# A minibinder meets UPF0102 protein A2103_01785

The target is A2103_01785, a UPF0102 protein from Gammaproteobacteria. The sequence used here may represent one domain of it.

Target sequence: MNAAGRERKTTYVLGREAEQAAYYFLQEQGLKPAEQNYRSPLGEIDLIMVDCDIYVFVEVRFRDESASVSGIETITATKQRRVIKTALHYLQTNRLLHKVRCRFDVIGVERNHNAFKFRWIKNAFMAK

Starting minibinder, 63 residues: PGNEFTAEESLRQIRRIGTPAEVRRAERLLERLRRRGDPEGALRVMLRYLFEVARRARERRRQ

Predicted starting complex, target first:
């Protein structure tokens, strides 16, 4: 495998690793897993977790340290709308619509030499 | 602290869900990676192995 090929695979692998690290981090914080990488015609949700009876729809953001951008301010209104629509699709498909509470969280993930570091923002945006 | 995920955390998770053989392999792997003095490599490799162990554990539950 050449250096260029390894570099591209490393970037893709780091994104998947960031999601997996976030998945275990959230479980250590008490959330139970419901779904990973849920897809609908309207969009995709990285993680769906359950906090007691609350369904938590989680967007995982891998932050480049050089970007120095807050997690909430980097999520566009368009992306928020797609996540909300996909969450509604999930709730409807699973017959949960109007039966459960839900919230939308963002988890920023940074990598340094020896760790993934998390910045978990609960209720990062709301369905309207 | 409590907002980080390290190679040691990957090992802890492997100990929770893995087979005895997978746990022993993970322990030896982390020991070798620590000797190399490559913490970024250790983080990456151990998490990748955790991902594989977790996938196998899910498959065992489904049969």
């Amino acid at each position: 495998m050449n250096a260029a090929g390894r570099e591209r695979k490393t970037t893709y692998v780091l994104g998947r690793e960031a999601e997996q690290a976030a998945y275990y981090f959230l479980q250590e914080q008490g959330l139970k897993p419901a779904e990973q990488n849920y897809r609908s015609p309207l969009g995709e949700i990285d993680l769906i977790m359950v906090d007691c009876d609350i369904y938590v729809f989680v967007e995982v953001r891998f932050r480049d340290e050089s970007a120095s951008v807050s997690g909430i301010e980097t999520i566009t209104a368009t992306k928020q709308r797609r996540v909300i629509k996909t969450a509604l699709h999930y709730l409807q498909t699973n017959r949960l619509l109007h039966k459960v509470r839900c919230r939308f969280d963002v988890i920023g993930v940074e990598r340094n030499h020896n760790a993934f570091k998390f910045r978990w923002i609960k209720n990062a945006f709301m369905a309207k | 602290p409590g907002n980080e995920f390290t190679a040691e955390e990957s090992l802890r998770q492997i100990r929770r869900i893995g087979t005895p053989a997978e746990v022993r392999r993970a322990e030896r792997l982390l020991e070798r990676l620590r000797r190399r003095g490559d913490p970024e490599g250790a983080l990456r490799v151990m998490l990748r192995y955790l991902f594989e162990v977790a996938r196998r554990a899910r498959e065992r539950r489904r049969q």

The site on the target combines a helix bearing Glu17, Gln20, Tyr24 and Glu28 with a hairpin running from Arg111 to Phe118. The binder's N-terminal loop makes backbone hydrogen bonds to the hairpin, its first helix meets the target helix, and its third helix spans both.

Every structure and outcome described here comes from computation, with no experimental test behind it.

## The face of the target helix

The first candidate carries Gln13Phe in the binder's first helix, where the glutamine rests against target Tyr24 and hydrogen-bonds to Glu28. The mutation is predicted to boost binding, and this candidate becomes the running best. Phe13 contacts target Tyr24, Gln27 and Glu28, while binder Phe5 shifts from target Ala21 to Phe25. The ring's broader packing probably outweighs the loss of both the hydrogen bond and binder Arg12's salt bridge to Glu28.

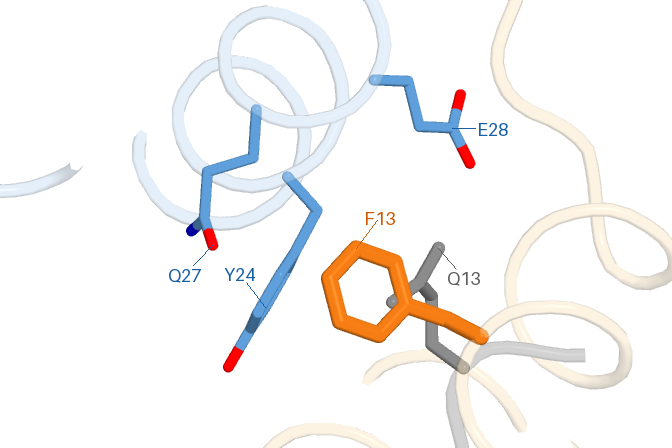
Gln13Phe, with the old side chain in gray, the new one in orange, and target Tyr24, Gln27 and Glu28 in blue. Dashes in these pictures mark polar contacts in a single prediction; the description keeps to bonds found in a majority of the models.

Leu47Met alters a third-helix residue nestled among target Glu17, Gln20, Ala21, Tyr24 and Phe116. Predicted affinity decreases, so leucine stays. Methionine retains only Ala21 and Phe116, suggesting that branched leucine fills this space better than a slender, flexible chain.

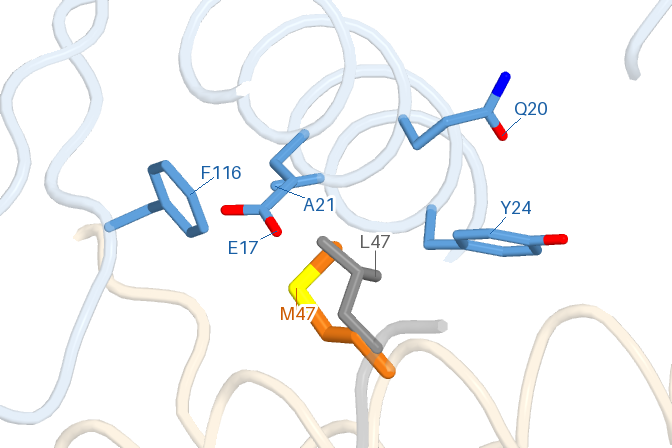
Leu47Met among target Glu17, Gln20, Ala21, Tyr24 and Phe116.

Leu47Tyr places an aromatic ring in the same spot between the target's helix and hairpin. This candidate scores far below the running best. Its placement on the target is too uncertain to read contacts from, but tyrosine may be too bulky for the space.

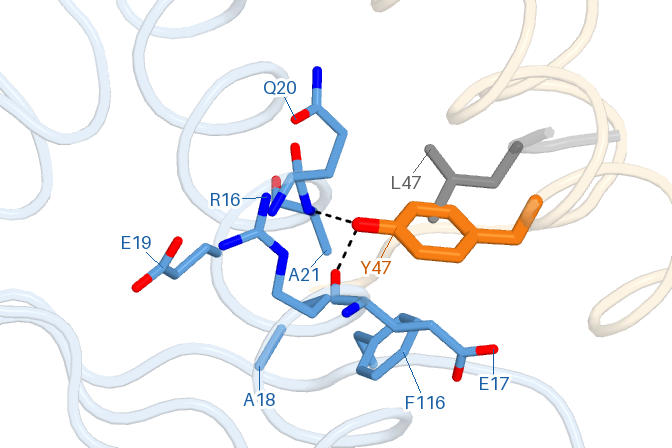
Leu47Tyr near target Glu17, Gln20, Ala21 and Phe116.

Arg12Lys and Phe13Val come together. Binder Arg12 now has no lasting target contact, whereas Phe13 covers target Tyr24, Gln27 and Glu28. The pair is predicted to diminish binding and is dropped. Lys12 also finds no partner, and Val13 only grazes Tyr24 and Glu28. Lost ring packing is the likelier cause, though the two effects are not separated.

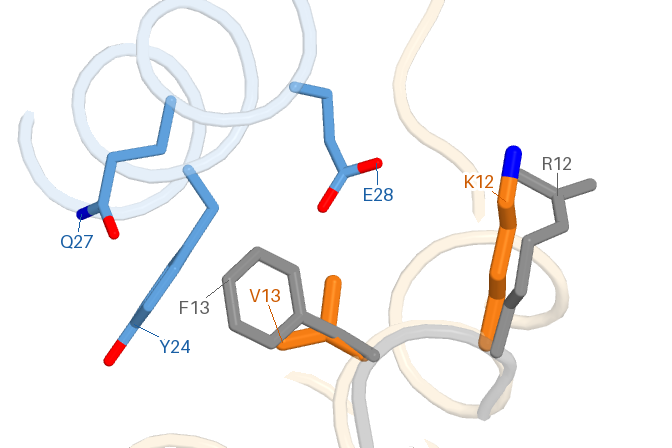
Phe13Val and Arg12Lys, with target Tyr24, Gln27 and Glu28.

The next candidate replaces the same ring through Phe13Met and adds Ala54Ile, at a third-helix alanine touching target Tyr24. Predicted affinity decreases sharply, and neither mutation is kept. No reliable bound arrangement emerges, so the contacts cannot say whether one change or both are responsible.

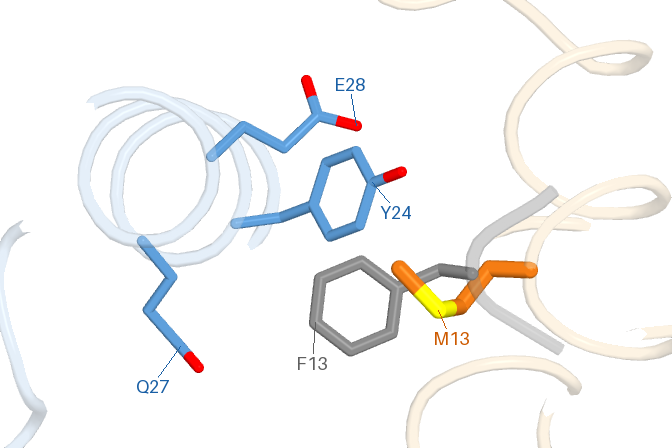
Phe13Met beside target Tyr24, Gln27 and Glu28.

## Along the binder's third helix

Leu43Asp changes a leucine lying against Arg111, Asn114, Ala115 and Phe116 of the target hairpin. The candidate scores far below the running best and cannot be placed with confidence. Even with Arg111 nearby, a carboxylate probably pays heavily for shedding water against Ala115 and Phe116.

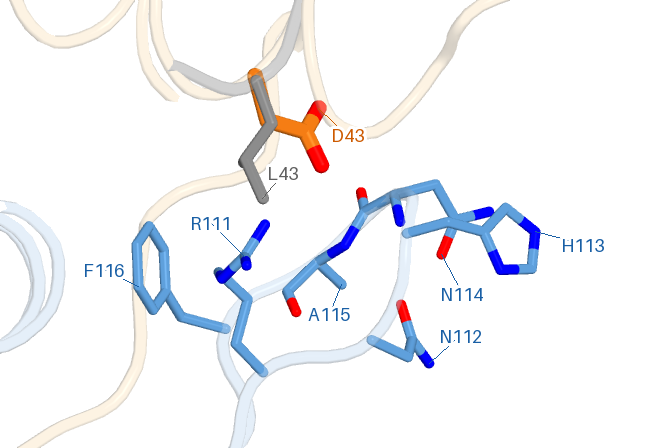
Leu43Asp, overlaid on the earlier design's pose, with target Arg111 through Phe116.

Leu43Gln offers the same hairpin surface a neutral, polar side chain. It is predicted to diminish binding greatly, and Leu43 remains. The complex is again uncertain, but the result suggests that losing leucine's nonpolar packing is costly even when no charge is introduced.

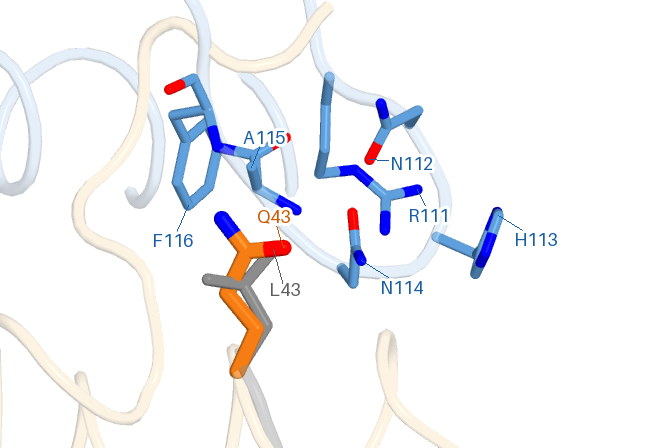
Leu43Gln, overlaid on the earlier design's pose, with target Arg111 through Phe116.

Ala54Trp exchanges the methyl group beside target Tyr24 for an indole. Predicted affinity decreases steeply, so the mutation is discarded. There is no dependable structure to inspect, although crowding around Tyr24 is a plausible explanation.

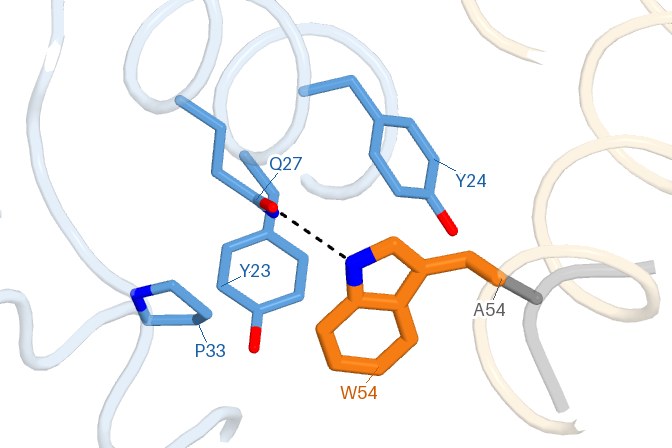
Ala54Trp with target Tyr23, Tyr24, Gln27 and Pro33.

Leu50Ala shortens another binder side chain that leans on target Tyr24. This candidate scores far below the running best, with no well-defined binding position. The leucine may be needed to cover the tyrosine ring, to support the binder's own fold, or both.

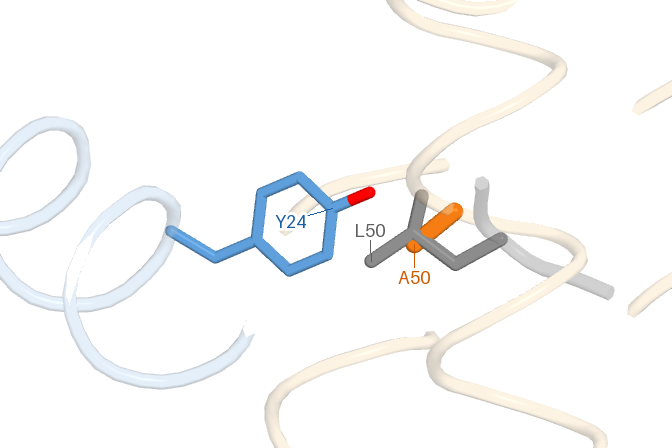
Leu50Ala next to target Tyr24.

Glu40Asp trims a residue that touches target Arg111 and His113, forming a salt bridge to the former and a backbone hydrogen bond to the latter. Predicted affinity is essentially unchanged, and the running best keeps Glu40. Aspartate preserves both polar links and trades the packing for a backbone hydrogen bond with Arg111. Between these two acids, length seems to matter little.

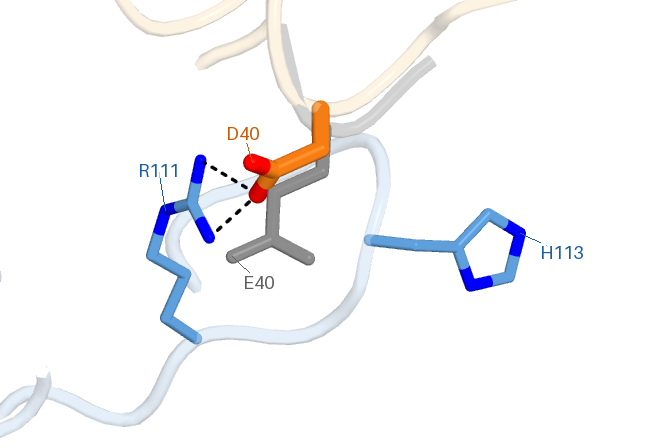
Glu40Asp with target Arg111 and His113.

Pro39Glu and Glu59Ala alter opposite ends of the third helix. Pro39 sits against target His113, while Glu59 has no consistent target partner. Together they are predicted to boost binding, and both enter the running best. Glu39 merely brushes target His113 and Asn114, and Ala59 gains no partner, so the contacts do not explain the gain. An effect on the helix itself is possible, but neither mutation can be credited alone.

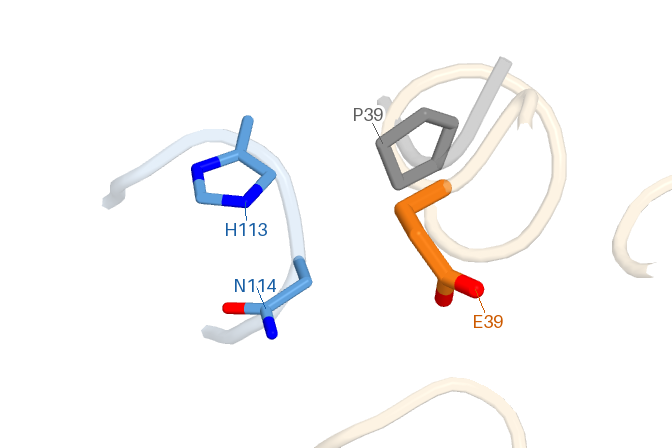
Pro39Glu near target His113 and Asn114.

Ala54Asp puts a short acidic side chain where alanine touches target Tyr24. Predicted affinity increases greatly, making this the new running best. Asp54 stays against the tyrosine and adds a hydrogen bond to it. A tyrosine hydroxyl is a good donor for a carboxylate, and aspartate probably supplies that partner without much extra bulk.

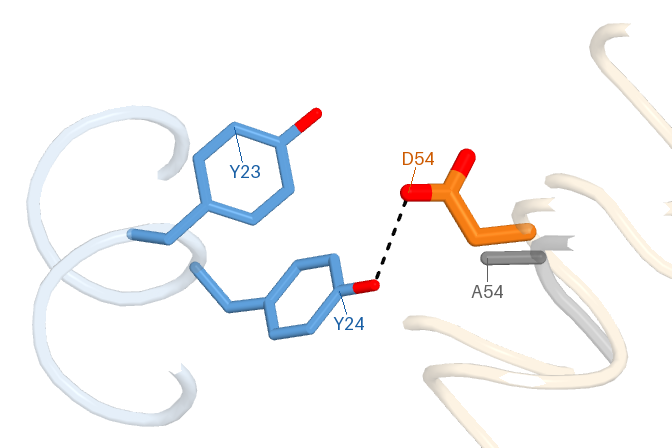
Ala54Asp beside target Tyr23 and Tyr24.

## The binder's N-terminal loop and the Tyr24 patch

Phe5Gly removes a ring that contacts target Tyr24, Phe25 and Phe118, at a loop position whose backbone hydrogen-bonds to target Phe116. The candidate scores far below the running best. The backbone bond survives, but the ring's contacts vanish and binder Thr6 leaves target Ala115. Backbone pairing apparently cannot stand in for aromatic packing, and glycine may also loosen the loop.

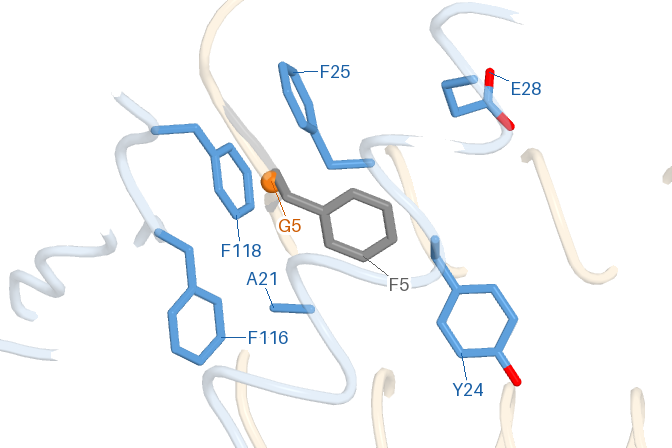
Phe5Gly with target Ala21, Tyr24, Phe25, Glu28, Phe116 and Phe118.

Glu4Asp is paired with Asp54Tyr. Binder Glu4 lies along target Lys117 in a salt bridge, and Asp54 hydrogen-bonds to target Tyr24. The combination is predicted to diminish binding substantially and is set aside. Asp4 keeps the salt bridge but loses the packing. Tyr54 touches target Tyr23, Tyr24 and Gln27, hydrogen-bonding to Tyr23 and Gln27 instead of Tyr24, while binder Leu47 loses target Gln20. The larger residue may disturb the helix's seating, though the loop mutation could contribute too.

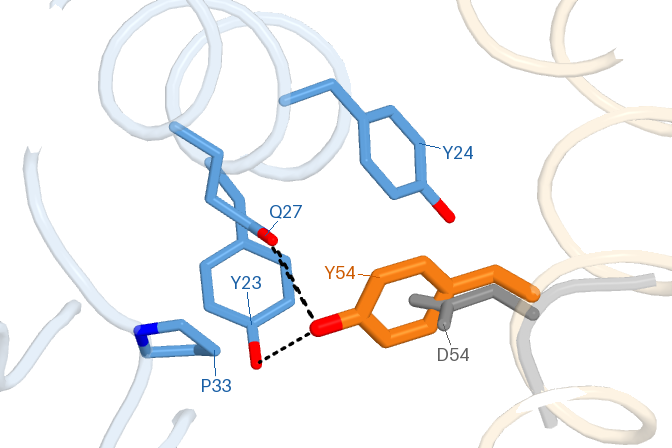
Asp54Tyr with target Tyr23, Tyr24, Gln27 and Pro33.

## Around the target hairpin

Arg16His and Arg44Tyr replace two binder arginines. Arg16, in the first helix, forms a salt bridge with target Glu28. Arg44, in the third, forms one with target Glu17 but also lies near the like charge of target Arg111. Predicted affinity decreases, and both arginines stay. His16 makes no stable contact, whereas Tyr44 meets target Leu14, Glu17, Arg111 and Phe116 and hydrogen-bonds to Arg111. The added packing may fail to repay the lost salt bridges, although each mutation's share is unknown.

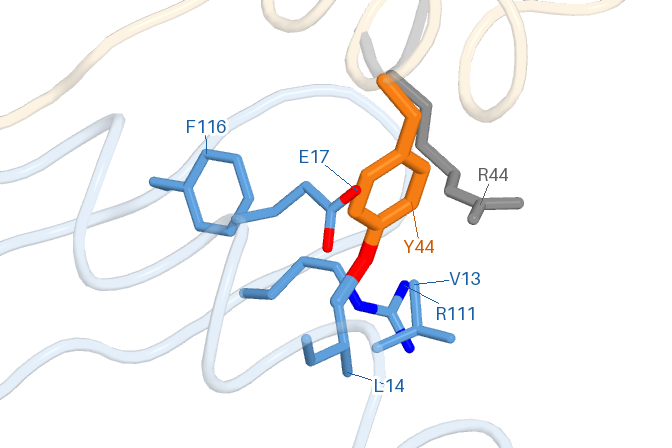
Arg44Tyr among target Val13, Leu14, Glu17, Arg111 and Phe116.

Leu43Ile and Asp54Glu reshape the leucine on the target hairpin and lengthen the acid bonded to target Tyr24. The pair scores far below the running best. Ile43 touches the same residues as leucine, and Glu54 keeps a hydrogen bond to Tyr24 while adding one to target Tyr23, so the contacts offer no clear explanation. Isoleucine's branching near the backbone or glutamate's extra reach could strain the fit.

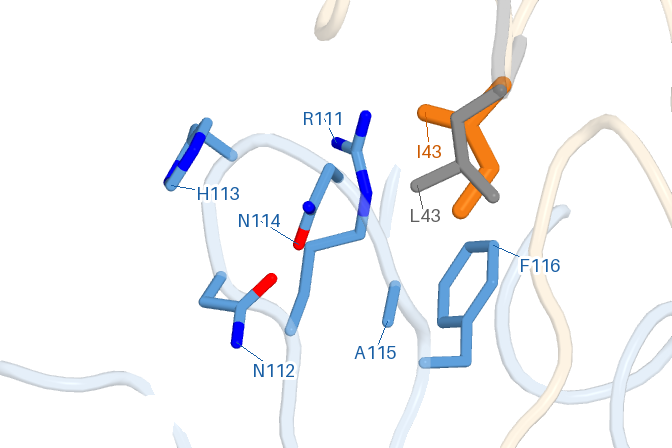
Leu43Ile against target Arg111 through Phe116.

Leu43Phe, on its own, introduces a ring where leucine meets target Arg111, Asn114, Ala115 and Phe116. It is predicted to diminish binding and is not retained. Phenylalanine keeps those neighbors, and binder Phe51 and Arg58 gain contacts with target Glu17 and Gln36, respectively. However, binder Glu40 loses its salt bridge to Arg111 and its backbone bond to target His113, and binder Thr6 loses Ala115. The ring probably suits the nonpolar surface but pushes nearby binder residues off the hairpin.

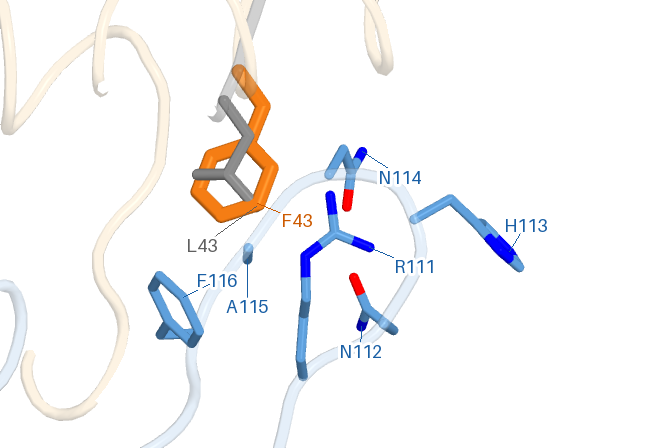
Leu43Phe against target Arg111 through Phe116.

## The interface as a whole

The best design overall carries Gln13Phe, Pro39Glu, Ala54Asp and Glu59Ala. It scores far above the starting design, and its interface is predicted with confidence.

Final sequence: PGNEFTAEESLRFIRRIGTPAEVRRAERLLERLRRRGDEEGALRVMLRYLFEVDRRARARRRQ

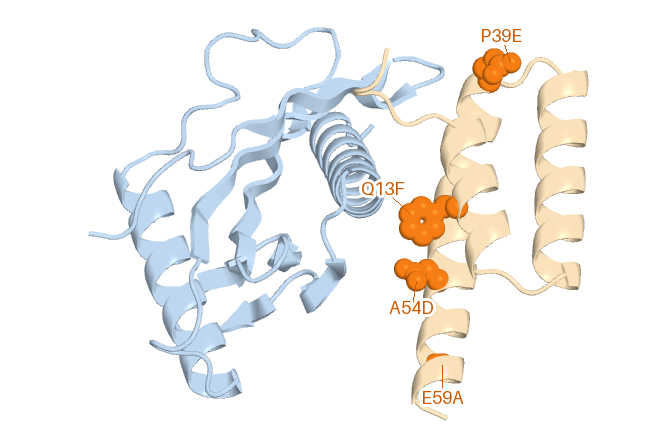
The final complex, with the target in pale blue, the binder in pale orange and side chains that differ from the start as orange spheres.

The predictions favor a binder that surrounds target Tyr24 with nonpolar side chains, here Phe5, Phe13, Leu47, Leu50 and Phe51, although Phe51 is never varied. They also favor a short hydrogen-bond acceptor, aspartate, at binder position 54. Along the target hairpin, leucine is preferred at binder position 43, accompanied by backbone hydrogen bonds from binder Asn3, Phe5 and Glu40.

Around this core, the favored design matches charges: binder Glu4 with target Lys117, binder Arg16 with target Glu28, binder Arg44 with target Glu17, and an acid at binder position 40 with target Arg111. The worth of each individual salt bridge remains unresolved, as do the separate roles of binder Glu39 and Ala59.

On the binder, the predictions argue against stripping the side chain from position 5 or 50, placing a polar residue or a ring at 43, swapping Leu47 for methionine or tyrosine, and putting tryptophan at 54. Paired mutations suggest, less firmly, keeping the ring at 13 and avoiding anything larger than aspartate at 54. Throughout, a close fit in size and chemistry appears to serve predicted binding better than simply reaching more of the target.